# Side-chain swaps in a minibinder against a VWFA domain-containing protein

The target was a VWFA domain-containing protein from Clupeocephala.

Target sequence: MCREIPLELVFVIDSSESVGPENFEVVKDFVNAIIDQFTVSQEASRIGVVHYSHLNTVVVDLQQQSSREEIKAAVRAMPYLGEGTFTGSAMLQARKVFRDSRPHVRKVAVVLTNVLLDQRDLVQFKETASENHAEGIEVLIIGVVKKTDPLYEEFLSEMKTVASDPKEEHVYIIDDFLLLPAIVMRNKMC

Starting binder: GRRREREELRAVRARQAARVRRFMRRNMEKDPSPEVIAEFDRFVEELRREFEEAAAAVRRRAQ

Nothing here was measured: all structures and effects on binding are computational predictions.

## 1. A57E

A57E left predicted binding essentially unchanged from the parent, meaning the best design so far, here the starting binder. The swap put an acid in the binder's second helix, but neither version could be placed reliably on the target, so there were no contacts to compare. It was not kept.

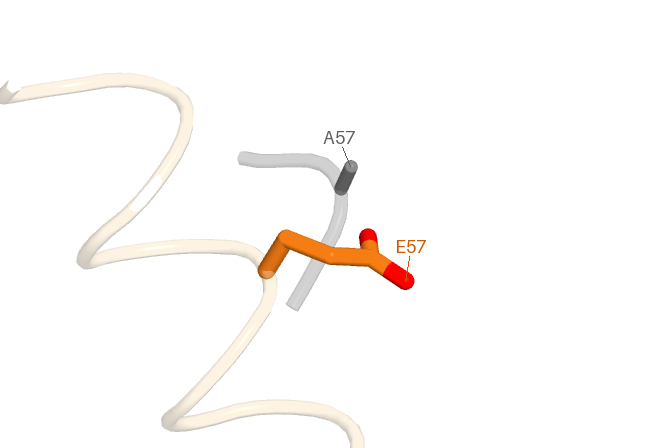
A57E, with the old side chain gray and the new one orange; target residues, blue in these close-ups, are too distant to appear. Here and below, any dashes link polar atoms that lie close in one sampled model; the description keeps to bonds found in a majority of the models.

## 2. P32N + I37L

P32N + I37L was expected to leave binding about as it was. Replacing a rigid loop proline and reshaping a hydrophobic side chain in the second helix still gave no dependable binding mode. The parent stayed.

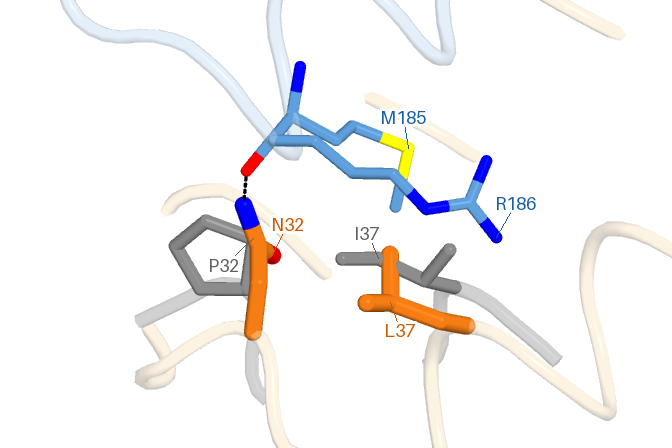
P32N + I37L, with target M185 and R186.

## 3. P34D

With the parent as the baseline, P34D kept predicted affinity roughly level. Aspartate often suits the start of a helix, where this residue sat, but the binder's placement remained uncertain and the swap was dropped.

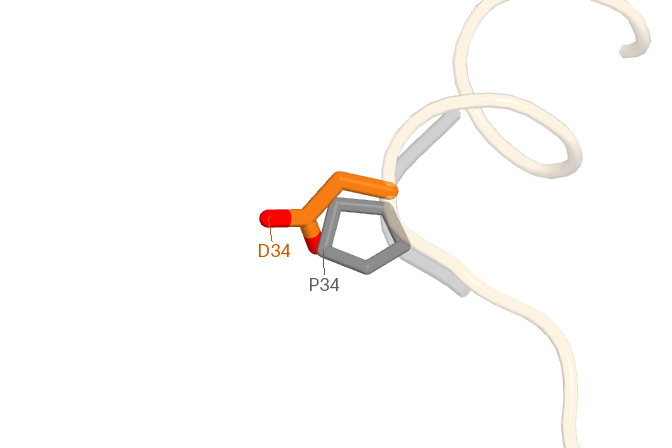
P34D, with the old binder laid onto the new pose and no target residue near enough to draw.

## 4. I37V + R48K

Carrying I37V + R48K, the binder was predicted to bind better than the parent, and it became the new parent. A credible pose emerged, in which V37 of the second helix rested against target M185, a natural hydrophobic pairing. K48, farther along that helix, found no consistent partner in this model. Both swaps were conservative, and their contributions could not be separated here.

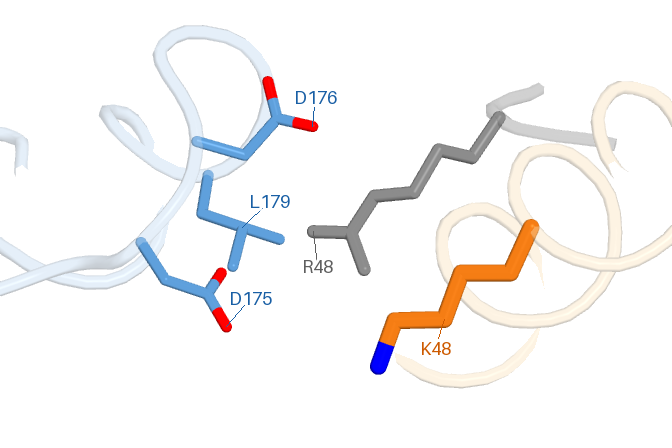
R48K, with target D175, D176 and L179.

## 5. K30E

For the K30E mutant, the computed result was near parity with the parent. This loop residue went from grazing target R3 to grazing target Q37, while binder M28 gained contact with target M185. Such a peripheral position apparently tolerated either charge. The parent was retained.

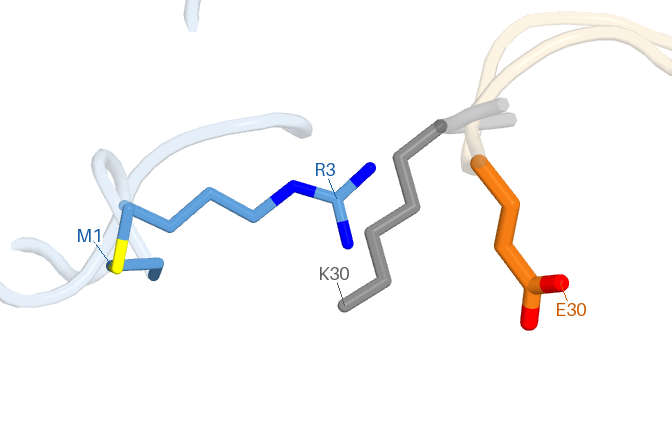
K30E, with target M1 and R3.

## 6. M24N

According to the prediction, the M24N mutant bound worse than the parent. M24, in the first helix, had lain against target V26, D29, F30 and P181; with asparagine, the binder lost its defined pose. A short polar amide was probably a poor substitute for methionine on this largely nonpolar patch. The swap was discarded.

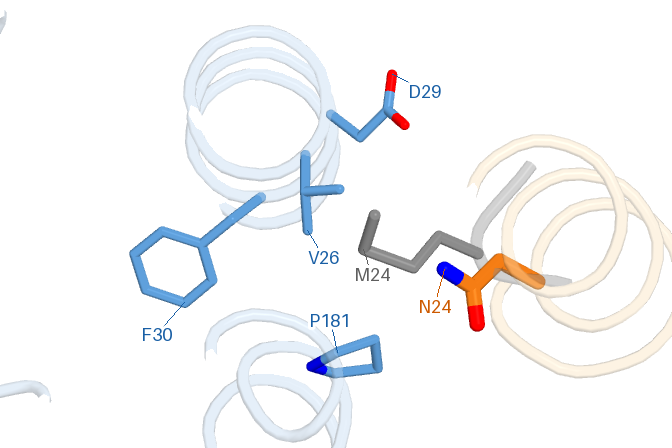
M24N, with target V26, D29, F30 and P181.

## 7. V20W + M24I

V20W + M24I weakened predicted binding and was set aside. In the first helix, V20 had nestled against target L178 and P181, beside the patch covered by M24. The mutant could not be positioned reliably, although both residues stayed hydrophobic. Tryptophan may have been too bulky, or branched isoleucine unable to follow methionine's path.

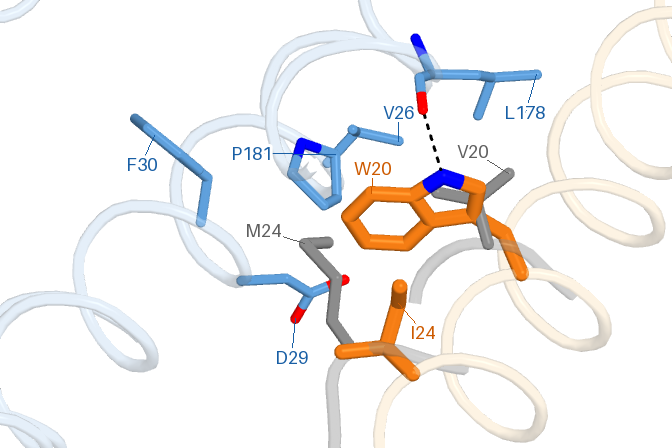
V20W + M24I, with target V26, D29, F30, L178 and P181.

## 8. D41E

D41E was expected to improve binding and was carried forward. Both acids formed a salt bridge from the second helix to target R186, but glutamate's extra methylene may have let the binder settle more comfortably.

The first helix's contacts shifted too. Binder R10 and R13 met target E22, and M24 reached target M185. Meanwhile, binder A14, V20 and R21 lost their packing against target E22, P181 and E25, respectively.

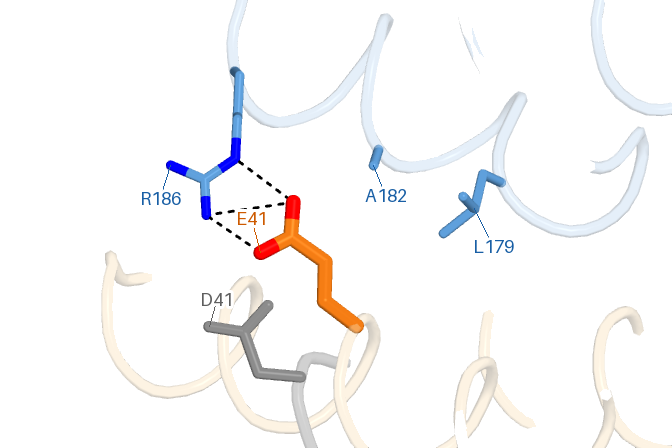
D41E, with target L179, A182 and R186.

## 9. R21D + M24V

Relative to the parent, R21D + M24V sharply lowered predicted affinity and was rejected. Binder R21 had formed a salt bridge with target D29, whereas D21 set one negative charge beside another. At position 24, the shorter valine still touched target P181 but no longer M185, and binder V37 lost target R186. Charge repulsion and thinner packing were both plausible causes.

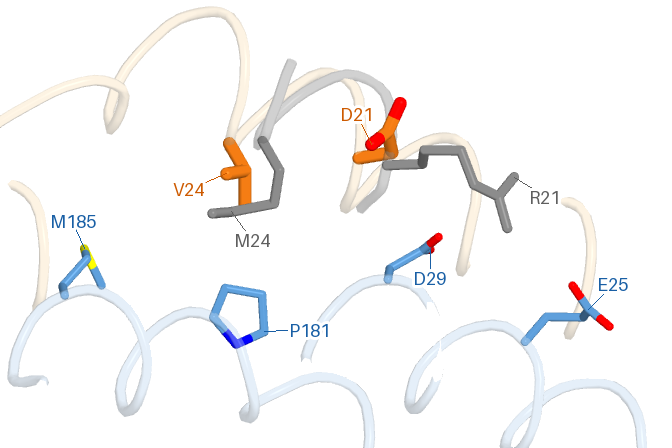
R21D + M24V, with target E25, D29, P181 and M185.

## 10. K48P

With K48P, the binder was predicted to bind far worse than the parent. In the parent's model, K48 now made a salt bridge with D175 and leaned on D176, both in a target loop. Proline removed the charge and probably distorted the second helix, since it lacks the backbone NH needed for helical hydrogen bonding. No trustworthy pose remained, and K48 stayed.

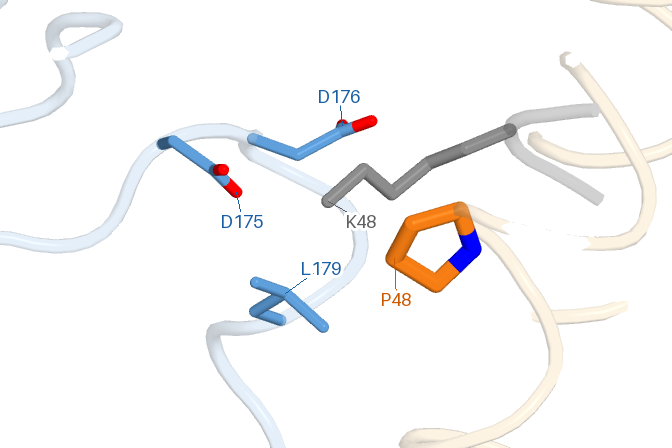
K48P, with target D175, D176 and L179.

## 11. Q16Y + A17L

The computed result for Q16Y + A17L was a large loss, and neither swap was kept. In the first helix, Q16 had only brushed target L178, and A17 had brushed target V26 and L178. Enlarging both left the binding mode unresolved. One or both may have overfilled the available space.

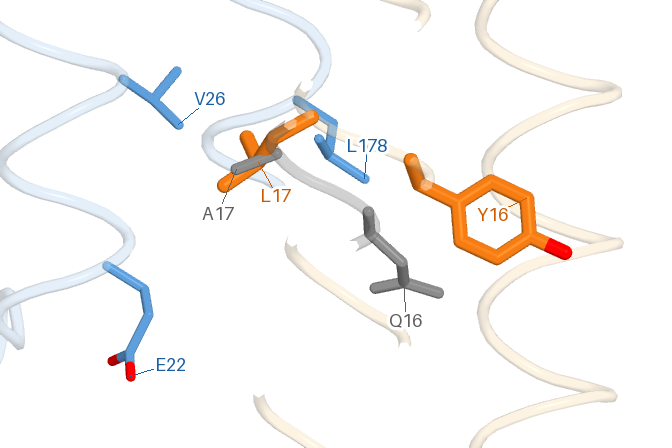
Q16Y + A17L, with target E22, V26 and L178.

## 12. R10Y + V37A

The R10Y + V37A mutant was predicted to bind much worse than the parent and was abandoned. R10, early in the first helix, had lain against target E22, which the uncharged tyrosine scarcely reached. Trimming V37 to alanine preserved contact with target M185 but not R186. Binder A14 picked up target E22, while M24 lost target M185. Either swap could have driven the loss, since each thinned its own contacts.

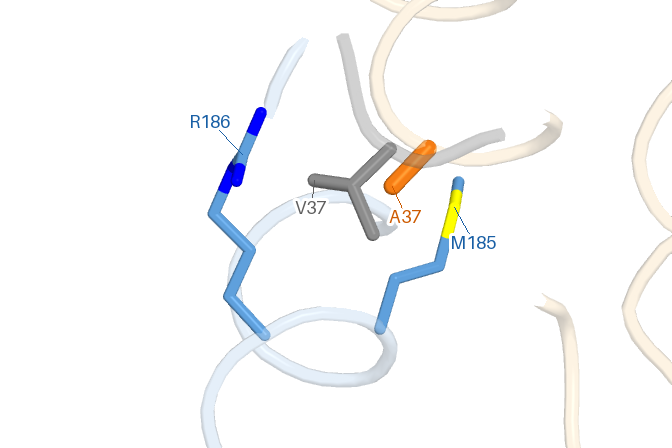
V37A, with target M185 and R186.

## 13. P34E

P34E strengthened predicted binding and joined the parent. Neither residue held a steady contact with the target in this comparison, so the contacts did not explain the gain. Glutamate may have suited the start of the second helix, or been drawn toward positive charge on the target.

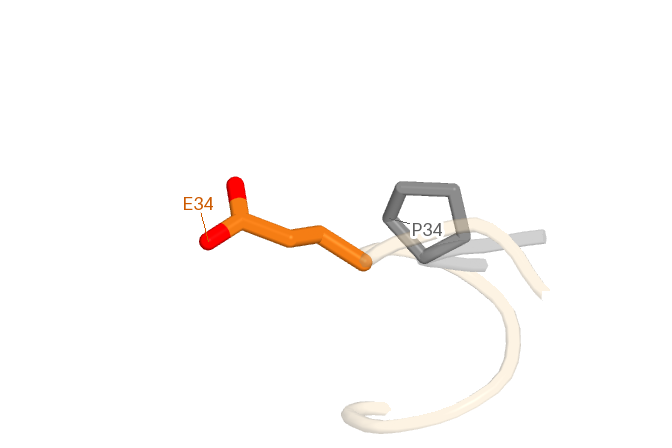
P34E, with no target residue near enough to draw.

## 14. V37I

V37I was expected to leave binding much as it was, so valine stayed. The restored isoleucine met the same target residues, M185 and R186, suggesting that either branched side chain fitted. This hinted that R48K had mattered more in mutant 4, although the background had since changed.

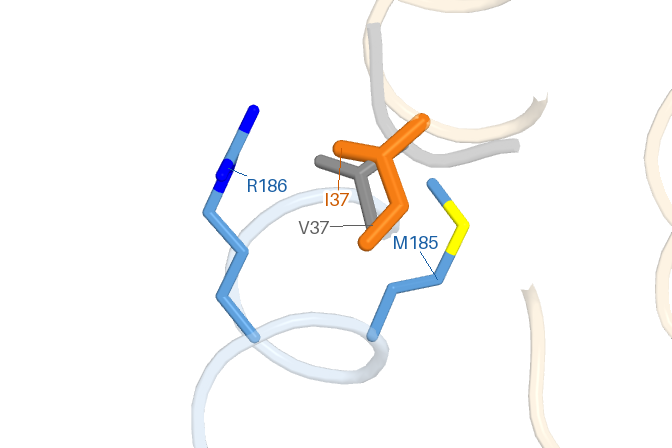
V37I, with target M185 and R186.

## 15. R10H

Against the parent, R10H kept predicted affinity near baseline and was not adopted. Arginine had both packed against target E22 and formed a salt bridge with it. Histidine kept the packing, exchanged the bridge for a hydrogen bond and also touched target P21. A full positive charge thus seemed dispensable if another polar contact replaced it.

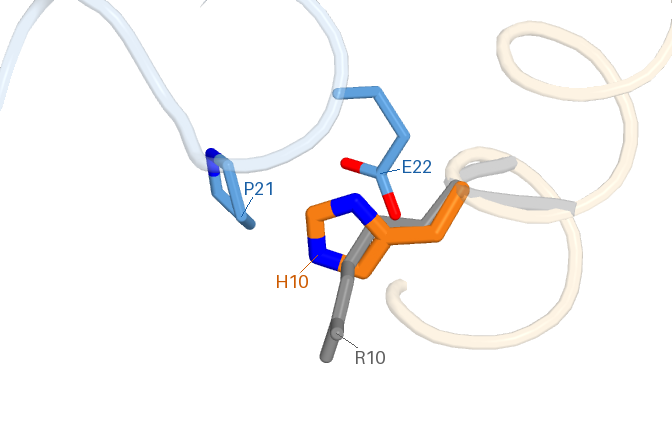
R10H, with target P21 and E22.

## 16. F40M

Bearing F40M, the binder was modelled as binding far worse than the parent. From the second helix, F40 had covered target L179, P181, A182 and M185; methionine merely skimmed P181 and M185. Binder K48 also came near the like-charged target K146. The broad, rigid ring apparently filled this surface as a flexible chain could not, and it was retained.

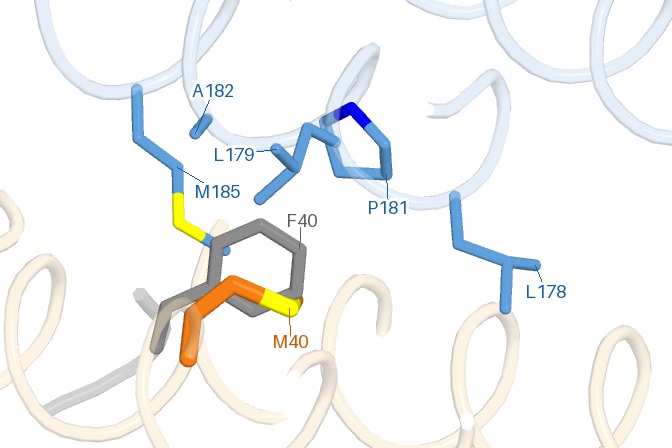
F40M, with target L178, L179, P181, A182 and M185.

## 17. A17V

For A17V, the predicted result was a large gain, and the mutant became the parent. Alanine had made only glancing contact with target V26 and L178, whereas valine sat firmly against target E22 and V26. Its added methyl groups probably filled a small gap. Leucine here, in mutant 11, may have been too long, though Q16Y clouded that comparison.

Elsewhere, binder R21 gained a salt bridge with target E25 while approaching the like-charged target R76, and F40 lost contact with target L179.

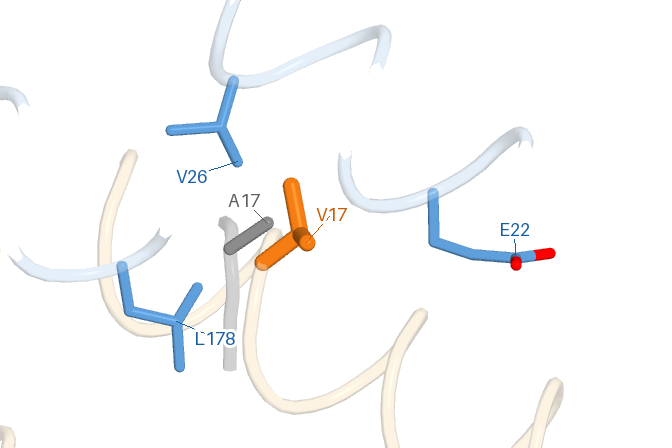
A17V, with target E22, V26 and L178.

## 18. V44Q

According to the prediction, the V44Q mutant bound far worse than the parent and was not kept. V44, in the second helix, had pressed against target L178 and L179; glutamine held only L179. Binder L47 also lost target L178, and M24 lost target M185. New contacts from binder M28 to target V184 and M185 did not compensate, nor did relief of the like-charge approach between binder E45 and target D175. A polar amide probably sat poorly against the leucines.

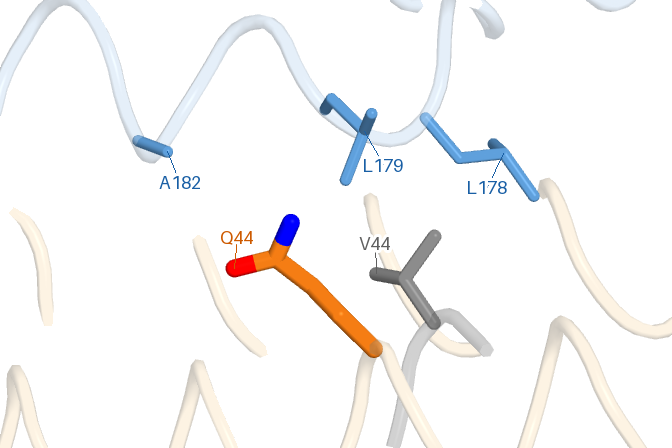
V44Q, with target L178, L179 and A182.

## What the target wants from a binder

The best design carried A17V + P34E + I37V + D41E + R48K. It was predicted to bind far better than the starting binder, through a confidently modelled interface.

Final binder: GRRREREELRAVRARQVARVRRFMRRNMEKDPSEEVVAEFERFVEELKREFEEAAAAVRRRAQ

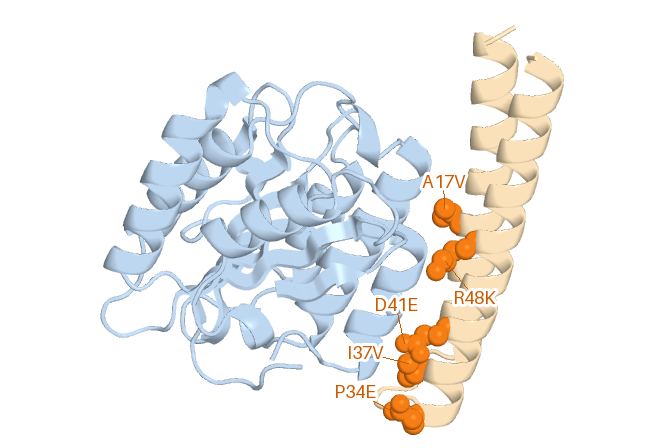
The final complex, with the target pale blue, the binder pale orange and side chains that differ from the start as orange spheres.

The predictions favored a closely fitted hydrophobic center over the target's helical L178, L179, P181, A182 and M185. On the binder, this meant an aromatic ring at 40, methionine at 24, valine at 44 and either valine or isoleucine at 37, supported by V20, P32 and L47. Valine at 17 extended the fit to target E22 and V26.

Around this center, the models favored complementary charges. Binder R21 paired with target E25 and D29, R13 with target D176, and K48 with target D175. Arginine or histidine at 10 served target E22. Glutamates at 34 and 41 both bridged to target R186 in the final model, a possible reason for the earlier gain from P34E.

The predictions argued against polar amides at binder positions 24 and 44, losing the ring at 40, and proline at 48. Bulky residues at 16, 17 and 20, an acid at 21, tyrosine at 10, branched residues at 24 and alanine at 37 also looked unfavorable, though each was tried only alongside another swap.